Fitting a nanobody to a mixed polar and nonpolar site on a fungal ABM domain

The site studied here, on a fungal ABM domain-containing protein, posed a problem of mixed chemistry. Its helices, strands and loops placed aromatic and aliphatic side chains among charged and polar ones, so a binder had to cover nonpolar surface while compensating any polar group it deprived of water. Every structure and outcome below was computed, and none was confirmed by experiment.

The target sequence was: MVYTIVVHLYAKDSPTDIEKLKNKLVEASQVYSKDRETIGWHVMQDHQDPRAFTIVERYERESSQKYHLENPYWKTFDPYVMPLLEKPMDLRRFNELDTSITASKDHRHEASHPDPSVSHMYDGAT

The starting nanobody (VHH) was: QLQLVESGGGLVQPGGSLRLSCEASGFTFDDWLMYWYRQAPGKQRELVAFITSDGIIYYADSVKGRFTISRDNAKNTVYLQMNSLRPEDTAIYYCAKKAPGGLSGDVYWGKGTPVTVSS

Structure prediction before any mutation:
């Protein structure tokens, strides 16, 4: 079962601190995405509030987080990021629900083209 | 069982000094980051200082030059020496410990020790 962690960060109200946090998160994504059994380590800035950031960490299973926690990069990352925050981070842990569509149930997929049936999904009866 | 116990808080006049201590127990690994946070009434917790196991130290601008963080690894204890105290330093002071492994590592909080700076 995919193990997902969502972290919310709120930067201090300083353009310099916001930019430092943004750049450091991008670097961290490039480093942590390579960890063994890490599906993704995604970083996002809120669409309207430039101080708000979210990290979504996806691991193959709960035990897979071990490889992320063993990466020594945290020794520079954590001390750099913690001073940039206005308040403590908000961290939540999830078992990711399986939403995959398996090929054994549907053999219509072959091309990388847009699916024509999607264009009518929202047109209703017409 | 991990426990963090703060001590050394109290009432002090402006310009005075206090020394806070945070003793950790149930902690079995050497590579850890120790924090002091404070929370004034009606405000969010704010980072005051931290010290890493390899000696990196940070101070918030509001306390730099007045507060000193130190650690005694043999006693599993972190100290915060607070000098030249001001009324705006009034808060509940929390010791915290972060497990190794980046932002997704667990953070453990003490119960806090109150500090009041008033005449």
């Amino acid at each position: 079962m995919v193990y997902t962690i969502v972290v919310h960060l709120y930067a201090k109200d300083s353009p310099t601190d916001i930019e430092k946090l943004k750049n450091k998160l991008v670097e961290a994504s490039q480093v942590y995405s390579k960890d063994r059994e890490t599906i993704g380590w995604h970083v996002m800035q809120d669409h309207q509030d430039p101080r708000a950031f979210t990290i979504v960490e996806r691991y193959e299973r709960e035990s897979s987080q071990k490889y992320h926690l063993e990466n020594p990069y945290w020794k520079t990352f954590d001390p750099y990021v913690m001073p940039l925050l206005e308040k403590p981070m908000d961290l939540r842990r999830f078992n990711e629900l399986d939403t995959s569509i398996t090929a054994s149930k549907d053999h219509r997929h072959e091309a990388s083209h847009p699916d024509p049936s999607v264009s009518h999904m929202y047109d209703g009866a017409t | 069982q991990l426990q963090l116990v703060e001590s050394g808080g109290g009432l002090v006049q402006p310009g005075g000094s206090l020394r806070l201590s945070c003793e950790a127990s149930g902690f079995t690994f050497d590579d850890w980051l120790m924090y002091w946070y404070r929370q004034a009434p009606g405000k969010q917790r704010e980072l005051v200082a931290f010290i890493t196991s390899d000696g990196i130290i940070y101070y918030a601008d509001s306390v730099k030059g007045r507060f000193t963080i130190s650690r005694d690894n043999a006693k599993n204890t972190v100290y915060l020496q607070m000098n030249s105290l001001r009324p705006e330093d009034t808060a509940i002071y929390y010791c915290a410990k972060k497990a190794p492994g980046g932002l997704s590592g667990d953070v453990y909080w003490g119960k806090g020790t109150p500090v009041t700076v008033s005449s």

Residues were numbered sequentially along each chain, not by an antibody scheme. Initially, the binder's CDR2 and nearby residues covered target Pro79, Met82 and Pro83, its framework met target Lys87 and Pro88, and its CDR3 reached the target's strands. Each mutant was built on the best design so far, called the baseline, and compared with it.

1. The model indicated that Phe50Val, Tyr58Phe and Leu103Phe together greatly weakened the interface. Binder Phe50 had rested on target Pro79 and Pro83, binder Tyr58 on the latter proline, and binder Leu103 against target Leu9, Phe77 and Met89. The mutant could not be placed reliably, so no new contacts were available to apportion the loss.

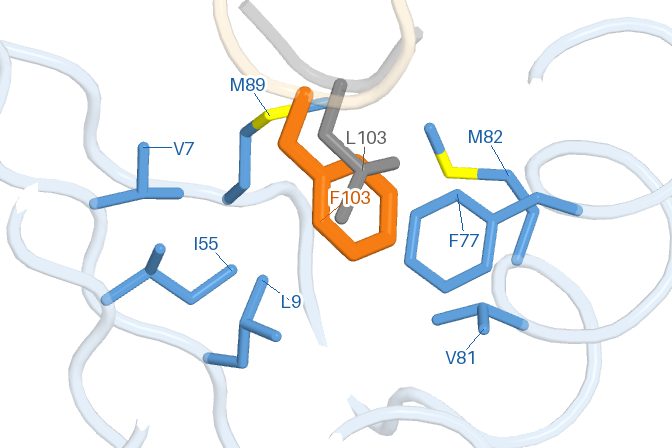
Leu103Phe is shown near target Leu9, Phe77 and Met89, with the old side chain gray, the new one orange and target residues blue. Here and below, any dashes link polar atoms that lie close in one sampled model; the text follows the consensus of the predictions, so the two can differ.

2. Leu33Ile merited attention because it improved predicted binding. In CDR1, leucine had only grazed target Pro79, whereas isoleucine packed against target Trp74. Branching nearer the backbone probably presented nonpolar surface better to the indole, outweighing a lost backbone hydrogen bond from binder Leu103 to target Asp78. This mutant became the baseline.

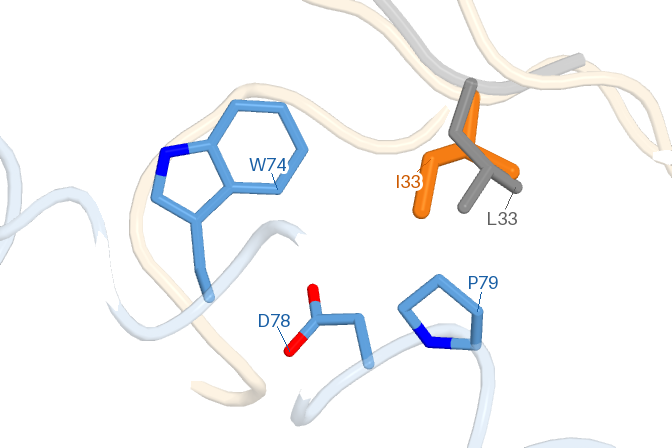
Leu33Ile is shown with target Trp74, Asp78 and Pro79.

3. In the Tyr35Phe, Ser104Tyr and Gly105Val mutant, predicted recognition was poorer. Ser104 in CDR3 had hydrogen-bonded to target Glu57, Gln65, His68 and, through its backbone, Arg93. Tyrosine added packing but kept only the His68 bond. Since the other two positions retained their contacts, the loss of polar partners was a plausible, though unisolated, cause.

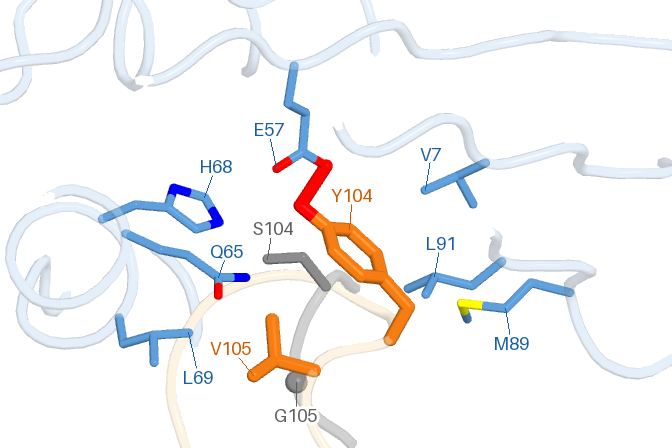
Ser104Tyr and Gly105Val are shown with target Glu57, Gln65, His68 and Leu69.

4. Introducing Ile33Phe and Gly105Ala increased predicted affinity, and both were carried into the baseline. Phenylalanine spanned target Trp74 and Pro79, rings well suited to an aromatic partner, while alanine, like glycine, only brushed target Leu69 and Arg93. Binder Ser104 gained a backbone hydrogen bond to target Gln65, although binder Asp31 lost its packing on target Trp74 and its salt bridge to target Lys75. Neither mutation could be credited alone.

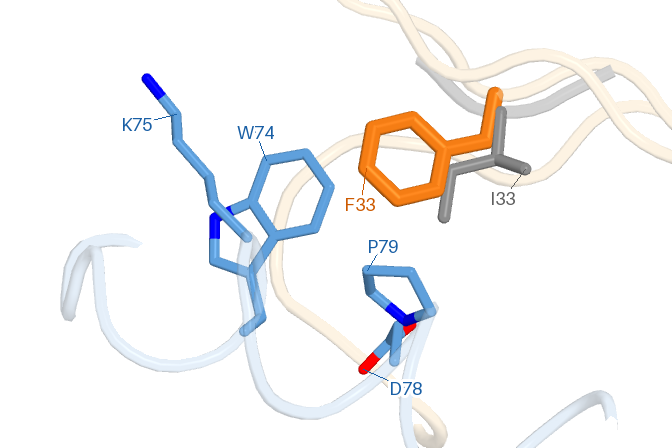
Ile33Phe is shown with target Trp74, Lys75, Asp78 and Pro79.

5. According to the model, Phe33Met, Gly102Tyr and Leu103Ile sharply weakened the interface. Methionine preserved the packing at position 33, but tyrosine found no stable partner where glycine had skimmed target Trp74 and Asp78. Isoleucine gave up leucine's hold on target Phe77 and Met89, suggesting that this nonpolar patch was sensitive to side-chain or loop shape.

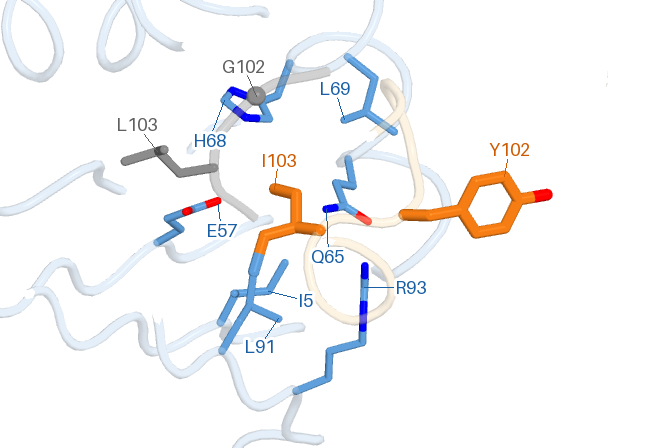
Leu103Ile and Gly102Tyr are shown near target Glu57, His68 and Leu91, with the old binder laid onto the new pose.

6. Tyr35Trp with Ser104Thr was of interest because it severely impaired predicted binding. Tryptophan still lay against target Met82. Threonine kept a hydroxyl and gained packing on target Leu91, yet lost the hydrogen bonds to target Glu57 and His68 and the backbone bond to Gln65. Its extra methyl group may have misaligned the hydroxyl, though the bulkier tryptophan could also have contributed.

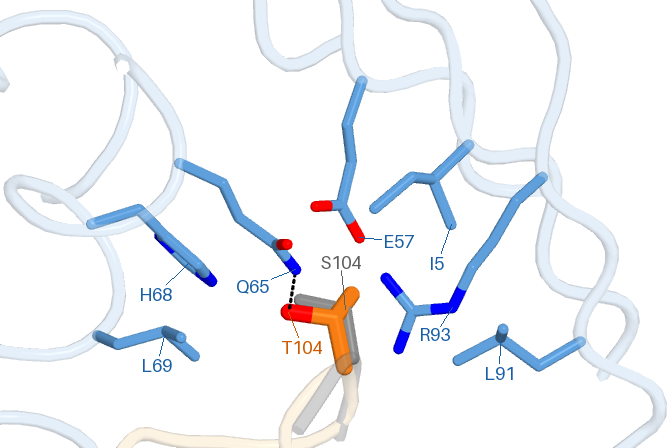
Ser104Thr is shown with target Glu57, Gln65, His68 and Leu91.

7. In the Gly101Leu mutant, modelled recognition was far poorer. Glycine had lightly touched target His68, Leu69 and Trp74; leucine packed against Leu69 and made a backbone hydrogen bond to His68. However, binder Ser104 lost both bonds to target Gln65, which suggested that accommodating the side chain displaced a more valuable part of CDR3.

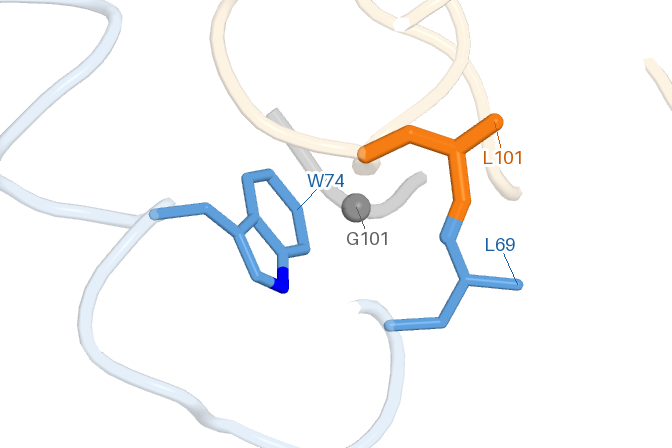
Gly101Leu is shown with target Leu69 and Trp74.

8. Introducing Asp31Lys, Lys98Met and Gly102Asn decreased computed affinity. All three positions had made only marginal contact, and position 31 remained peripheral. Methionine now reached target Met82, while asparagine packed against target Tyr32 and His68 and hydrogen-bonded to the latter. These added contacts did not explain the decline.

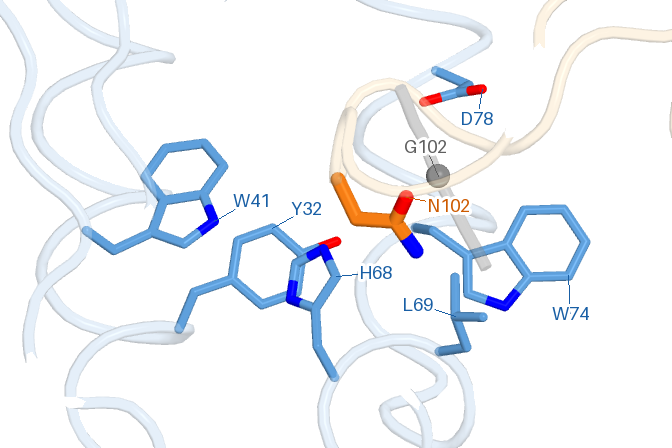
Gly102Asn is shown with target Tyr32, His68 and Trp74.

9. The model found that Phe33Arg with Gly102Asn greatly weakened the interface. No dependable pose emerged. A charge where phenylalanine had covered target Trp74 and Pro79 may have been unfavorable, but the asparagine, shared with the preceding mutant, was also suspect.

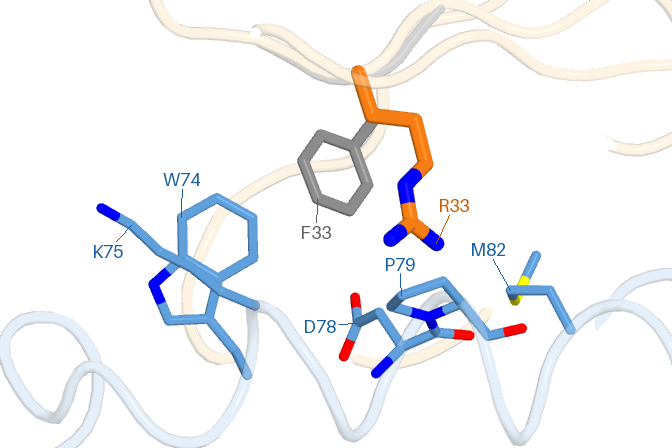
Phe33Arg is shown near target Trp74, Lys75 and Pro79, with the mutant laid onto the earlier design's pose.

10. Met34Pro deserved a look because it scarcely moved predicted binding. Neither residue at this CDR1 position made steady contact with the target. Binder Phe33 lost its packing on target Trp74 while binder Ile56 gained packing on target Pro79, perhaps an even exchange. The baseline was retained.

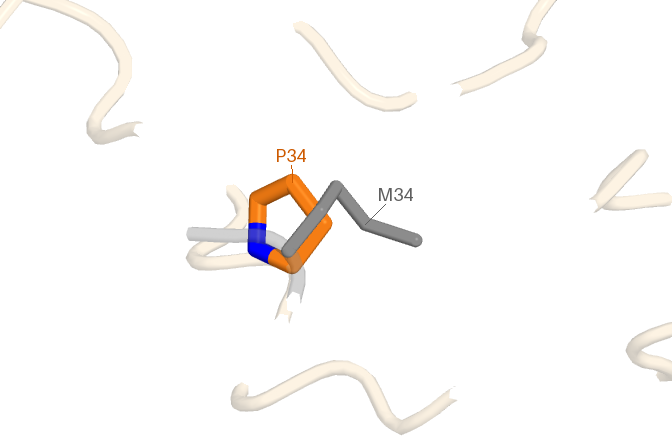
Met34Pro is shown with no target residue close enough to draw.

11. In the Phe50Val mutant, predicted recognition was much poorer. The CDR2 ring had covered target Pro79, Met82 and Pro83, whereas valine reached only Pro79. Neighboring binder residues picked up proline contacts, but binder Tyr37 and Arg45 left target Pro88, and binder Tyr58 lost a hydrogen bond to target Lys12. The broad ring therefore appeared to seat this whole face of the nanobody.

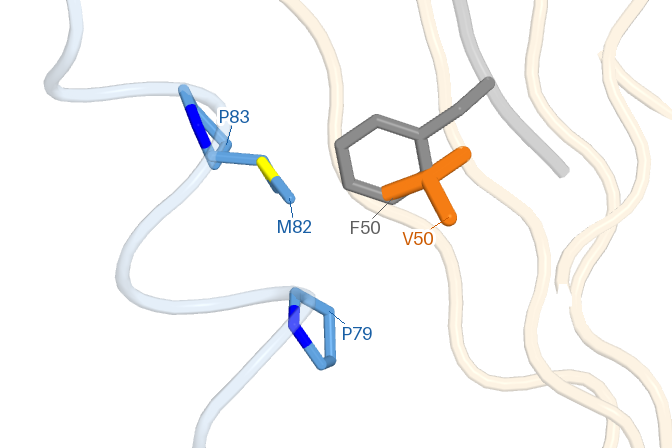
Phe50Val is shown with target Pro79, Met82 and Pro83.

12. Introducing Phe50Trp and Gly101Ala greatly decreased predicted affinity. The complex could not be modelled with confidence. An indole may have been too large for the surface that phenylalanine had covered, or a methyl group at position 101 may have disturbed CDR3, as leucine apparently had.

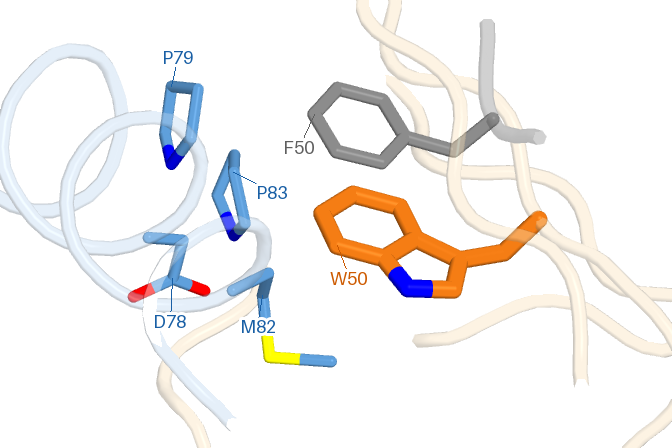
Phe50Trp is shown with target Asp78, Pro79, Met82 and Pro83.

13. The model indicated that Gly101Ser weakened the interface. Serine packed against target Leu69, which glycine had merely brushed, but binder Ser104 lost its side-chain hydrogen bond to target Gln65. This milder version of the leucine result implied that even a small side chain here perturbed the loop.

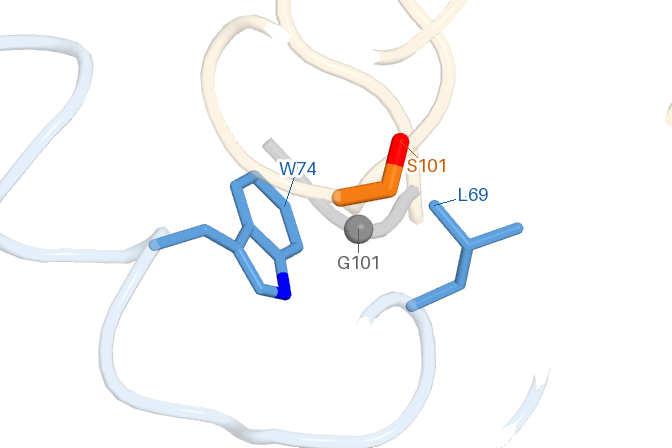
Gly101Ser is shown with target Leu69 and Trp74.

14. Trp32Tyr was informative because it left predicted binding about the same. Neither aromatic residue at this CDR1 position engaged the target steadily, and new packing between binder Trp109 and target Pro88 brought no evident benefit. The mutation was not kept.

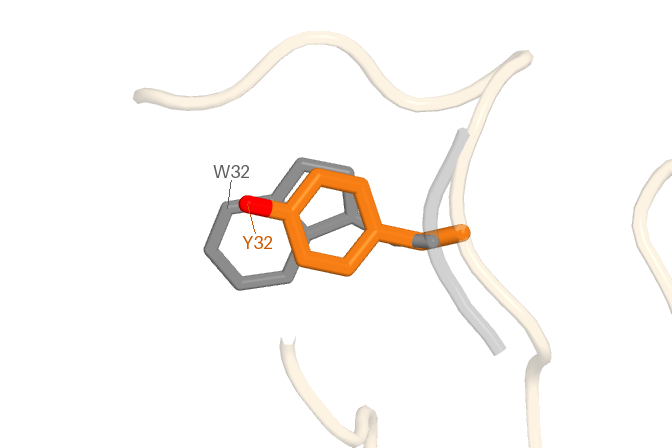
Trp32Tyr is shown with no target residue near enough to draw.

15. In the Gly102Asp and Asp106Ile mutant, computed recognition was far poorer. The new aspartate met target Leu69, and isoleucine exchanged a salt bridge with target Arg93 for packing on target Met82. Binder Ser104 also lost its packing on target Ile5, its hydrogen bond to Glu57 and its backbone bond to Gln65. The charge pair may have anchored CDR3, although its removal was never tested alone.

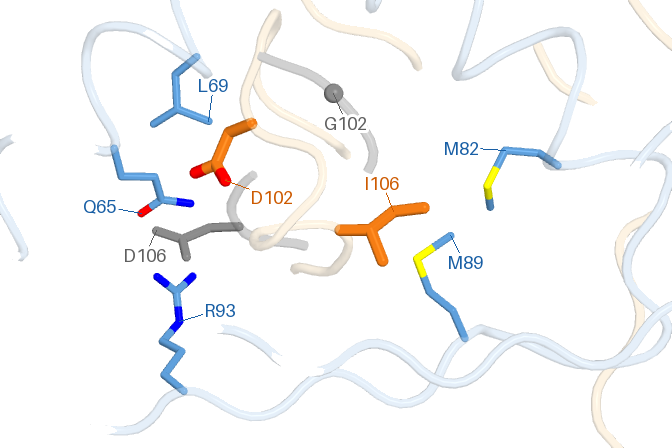
Gly102Asp and Asp106Ile are shown near target Leu69, Met82 and Arg93, with the old binder laid onto the new pose.

16. Introducing Phe33Met left predicted affinity essentially unchanged, and the baseline stood. Methionine covered target Trp74 and Pro79, as phenylalanine had, and also reached Asp78, so aromaticity seemed unnecessary here. This pointed to the CDR3 mutations as the likelier source of the loss in mutant 5.

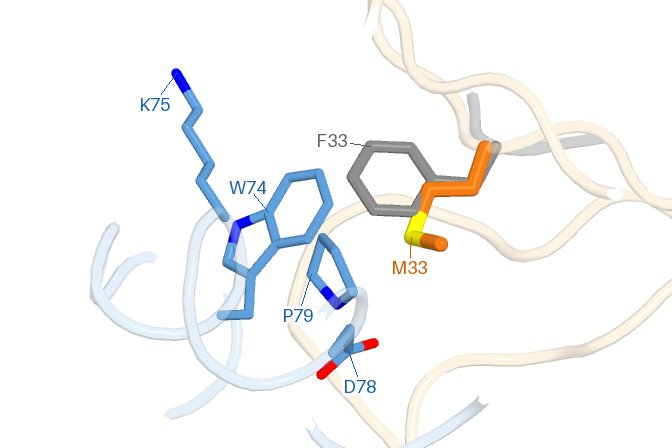
Phe33Met is shown with target Trp74, Asp78 and Pro79.

17. According to the model, Phe29Ser, Phe33Ile and Met34Pro strengthened the interface, and all three entered the baseline. Positions 29 and 34 made no steady target contact before or after. Isoleucine kept the packing on target Trp74 but relinquished Pro79, which binder Ile56 now covered. Because proline alone had been neutral, a joint reshaping of CDR1 was conceivable, but the contacts did not establish a cause.

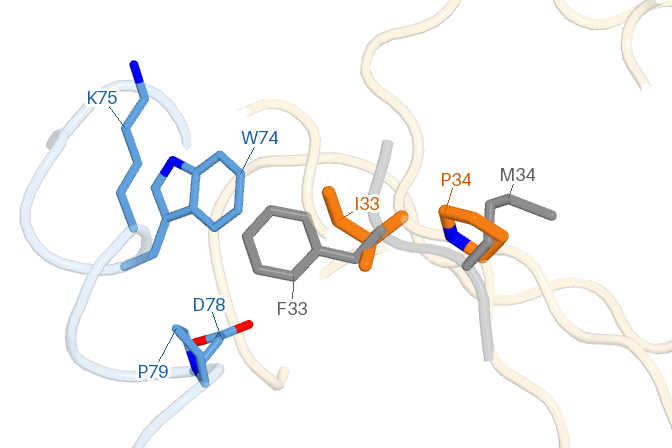
Phe33Ile and Met34Pro are shown with target Trp74, Asp78 and Pro79.

18. The combination of Ile33Leu, Pro34Met and Ala105Gly merited attention because it severely impaired predicted binding. Leucine lost the packing on target Trp74, consistent with mutant 2, and binder Ile56 left target Pro79. Contacts at positions 34 and 105 were unchanged, and a regained hydrogen bond from binder Ser104 to target His68 did not compensate. Phe29Ser, the only remaining difference from the start, was evidently insufficient by itself.

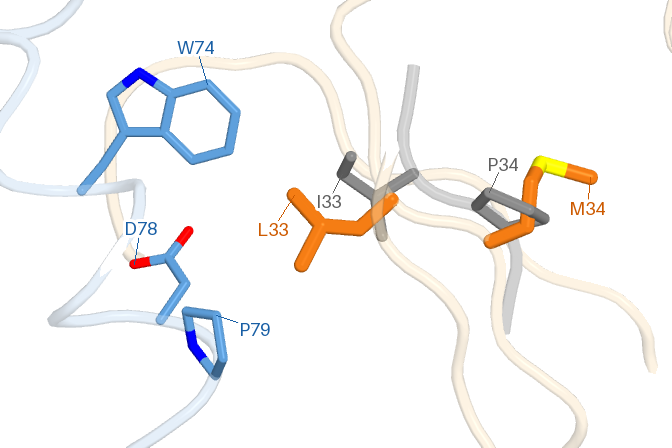
Ile33Leu and Pro34Met are shown with target Trp74, Asp78 and Pro79.

The best design overall was mutant 17, which differed from the start by Phe29Ser, Leu33Ile, Met34Pro and Gly105Ala. Its interface was modelled with confidence, and its predicted binding was far better than that of the starting nanobody.

Its sequence was: QLQLVESGGGLVQPGGSLRLSCEASGFTSDDWIPYWYRQAPGKQRELVAFITSDGIIYYADSVKGRFTISRDNAKNTVYLQMNSLRPEDTAIYYCAKKAPGGLSADVYWGKGTPVTVSS

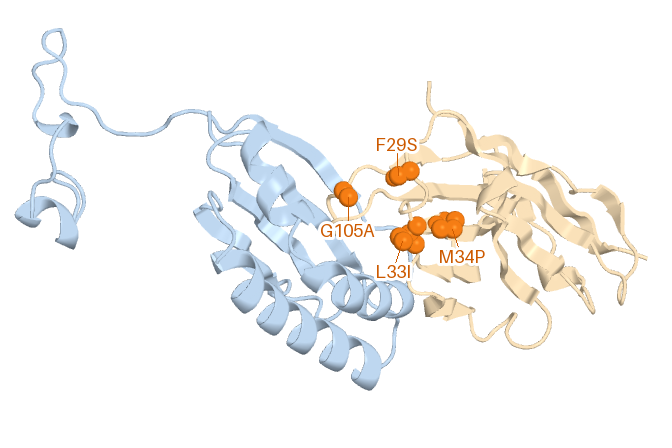
The final complex is shown with the target pale blue, the binder pale orange and the side chains that differ from the start as orange spheres.

Taken together, the predictions favored well-fitted nonpolar groups along the target's helical face. Binder position 33 was best served by a side chain that reached target Trp74, as isoleucine, phenylalanine and methionine did and leucine did not. Position 50 favored phenylalanine over target Pro79 and Pro83, flanked by binder Ile56 and Tyr58. Binder Tyr35 and Leu47 covered target Met82, and binder Tyr37 and Arg45 met target Pro88.

In CDR3, the predictions favored leucine at 103 against target Leu9, Phe77 and Met89, a compact serine at 104 bonding to target Glu57, Gln65 and Arg93, and aspartate at 106 paired with that arginine, although each was varied only in combination. Binder Ser29, Pro34 and Ala105 likewise helped only as parts of combinations. The clearest changes to avoid were shrinking binder Phe50 and adding a side chain to binder Gly101, and every mutant that replaced binder Gly102 also fared worse. Extra packing was repeatedly disfavored when it came at the expense of the hydrogen bonds around binder Ser104.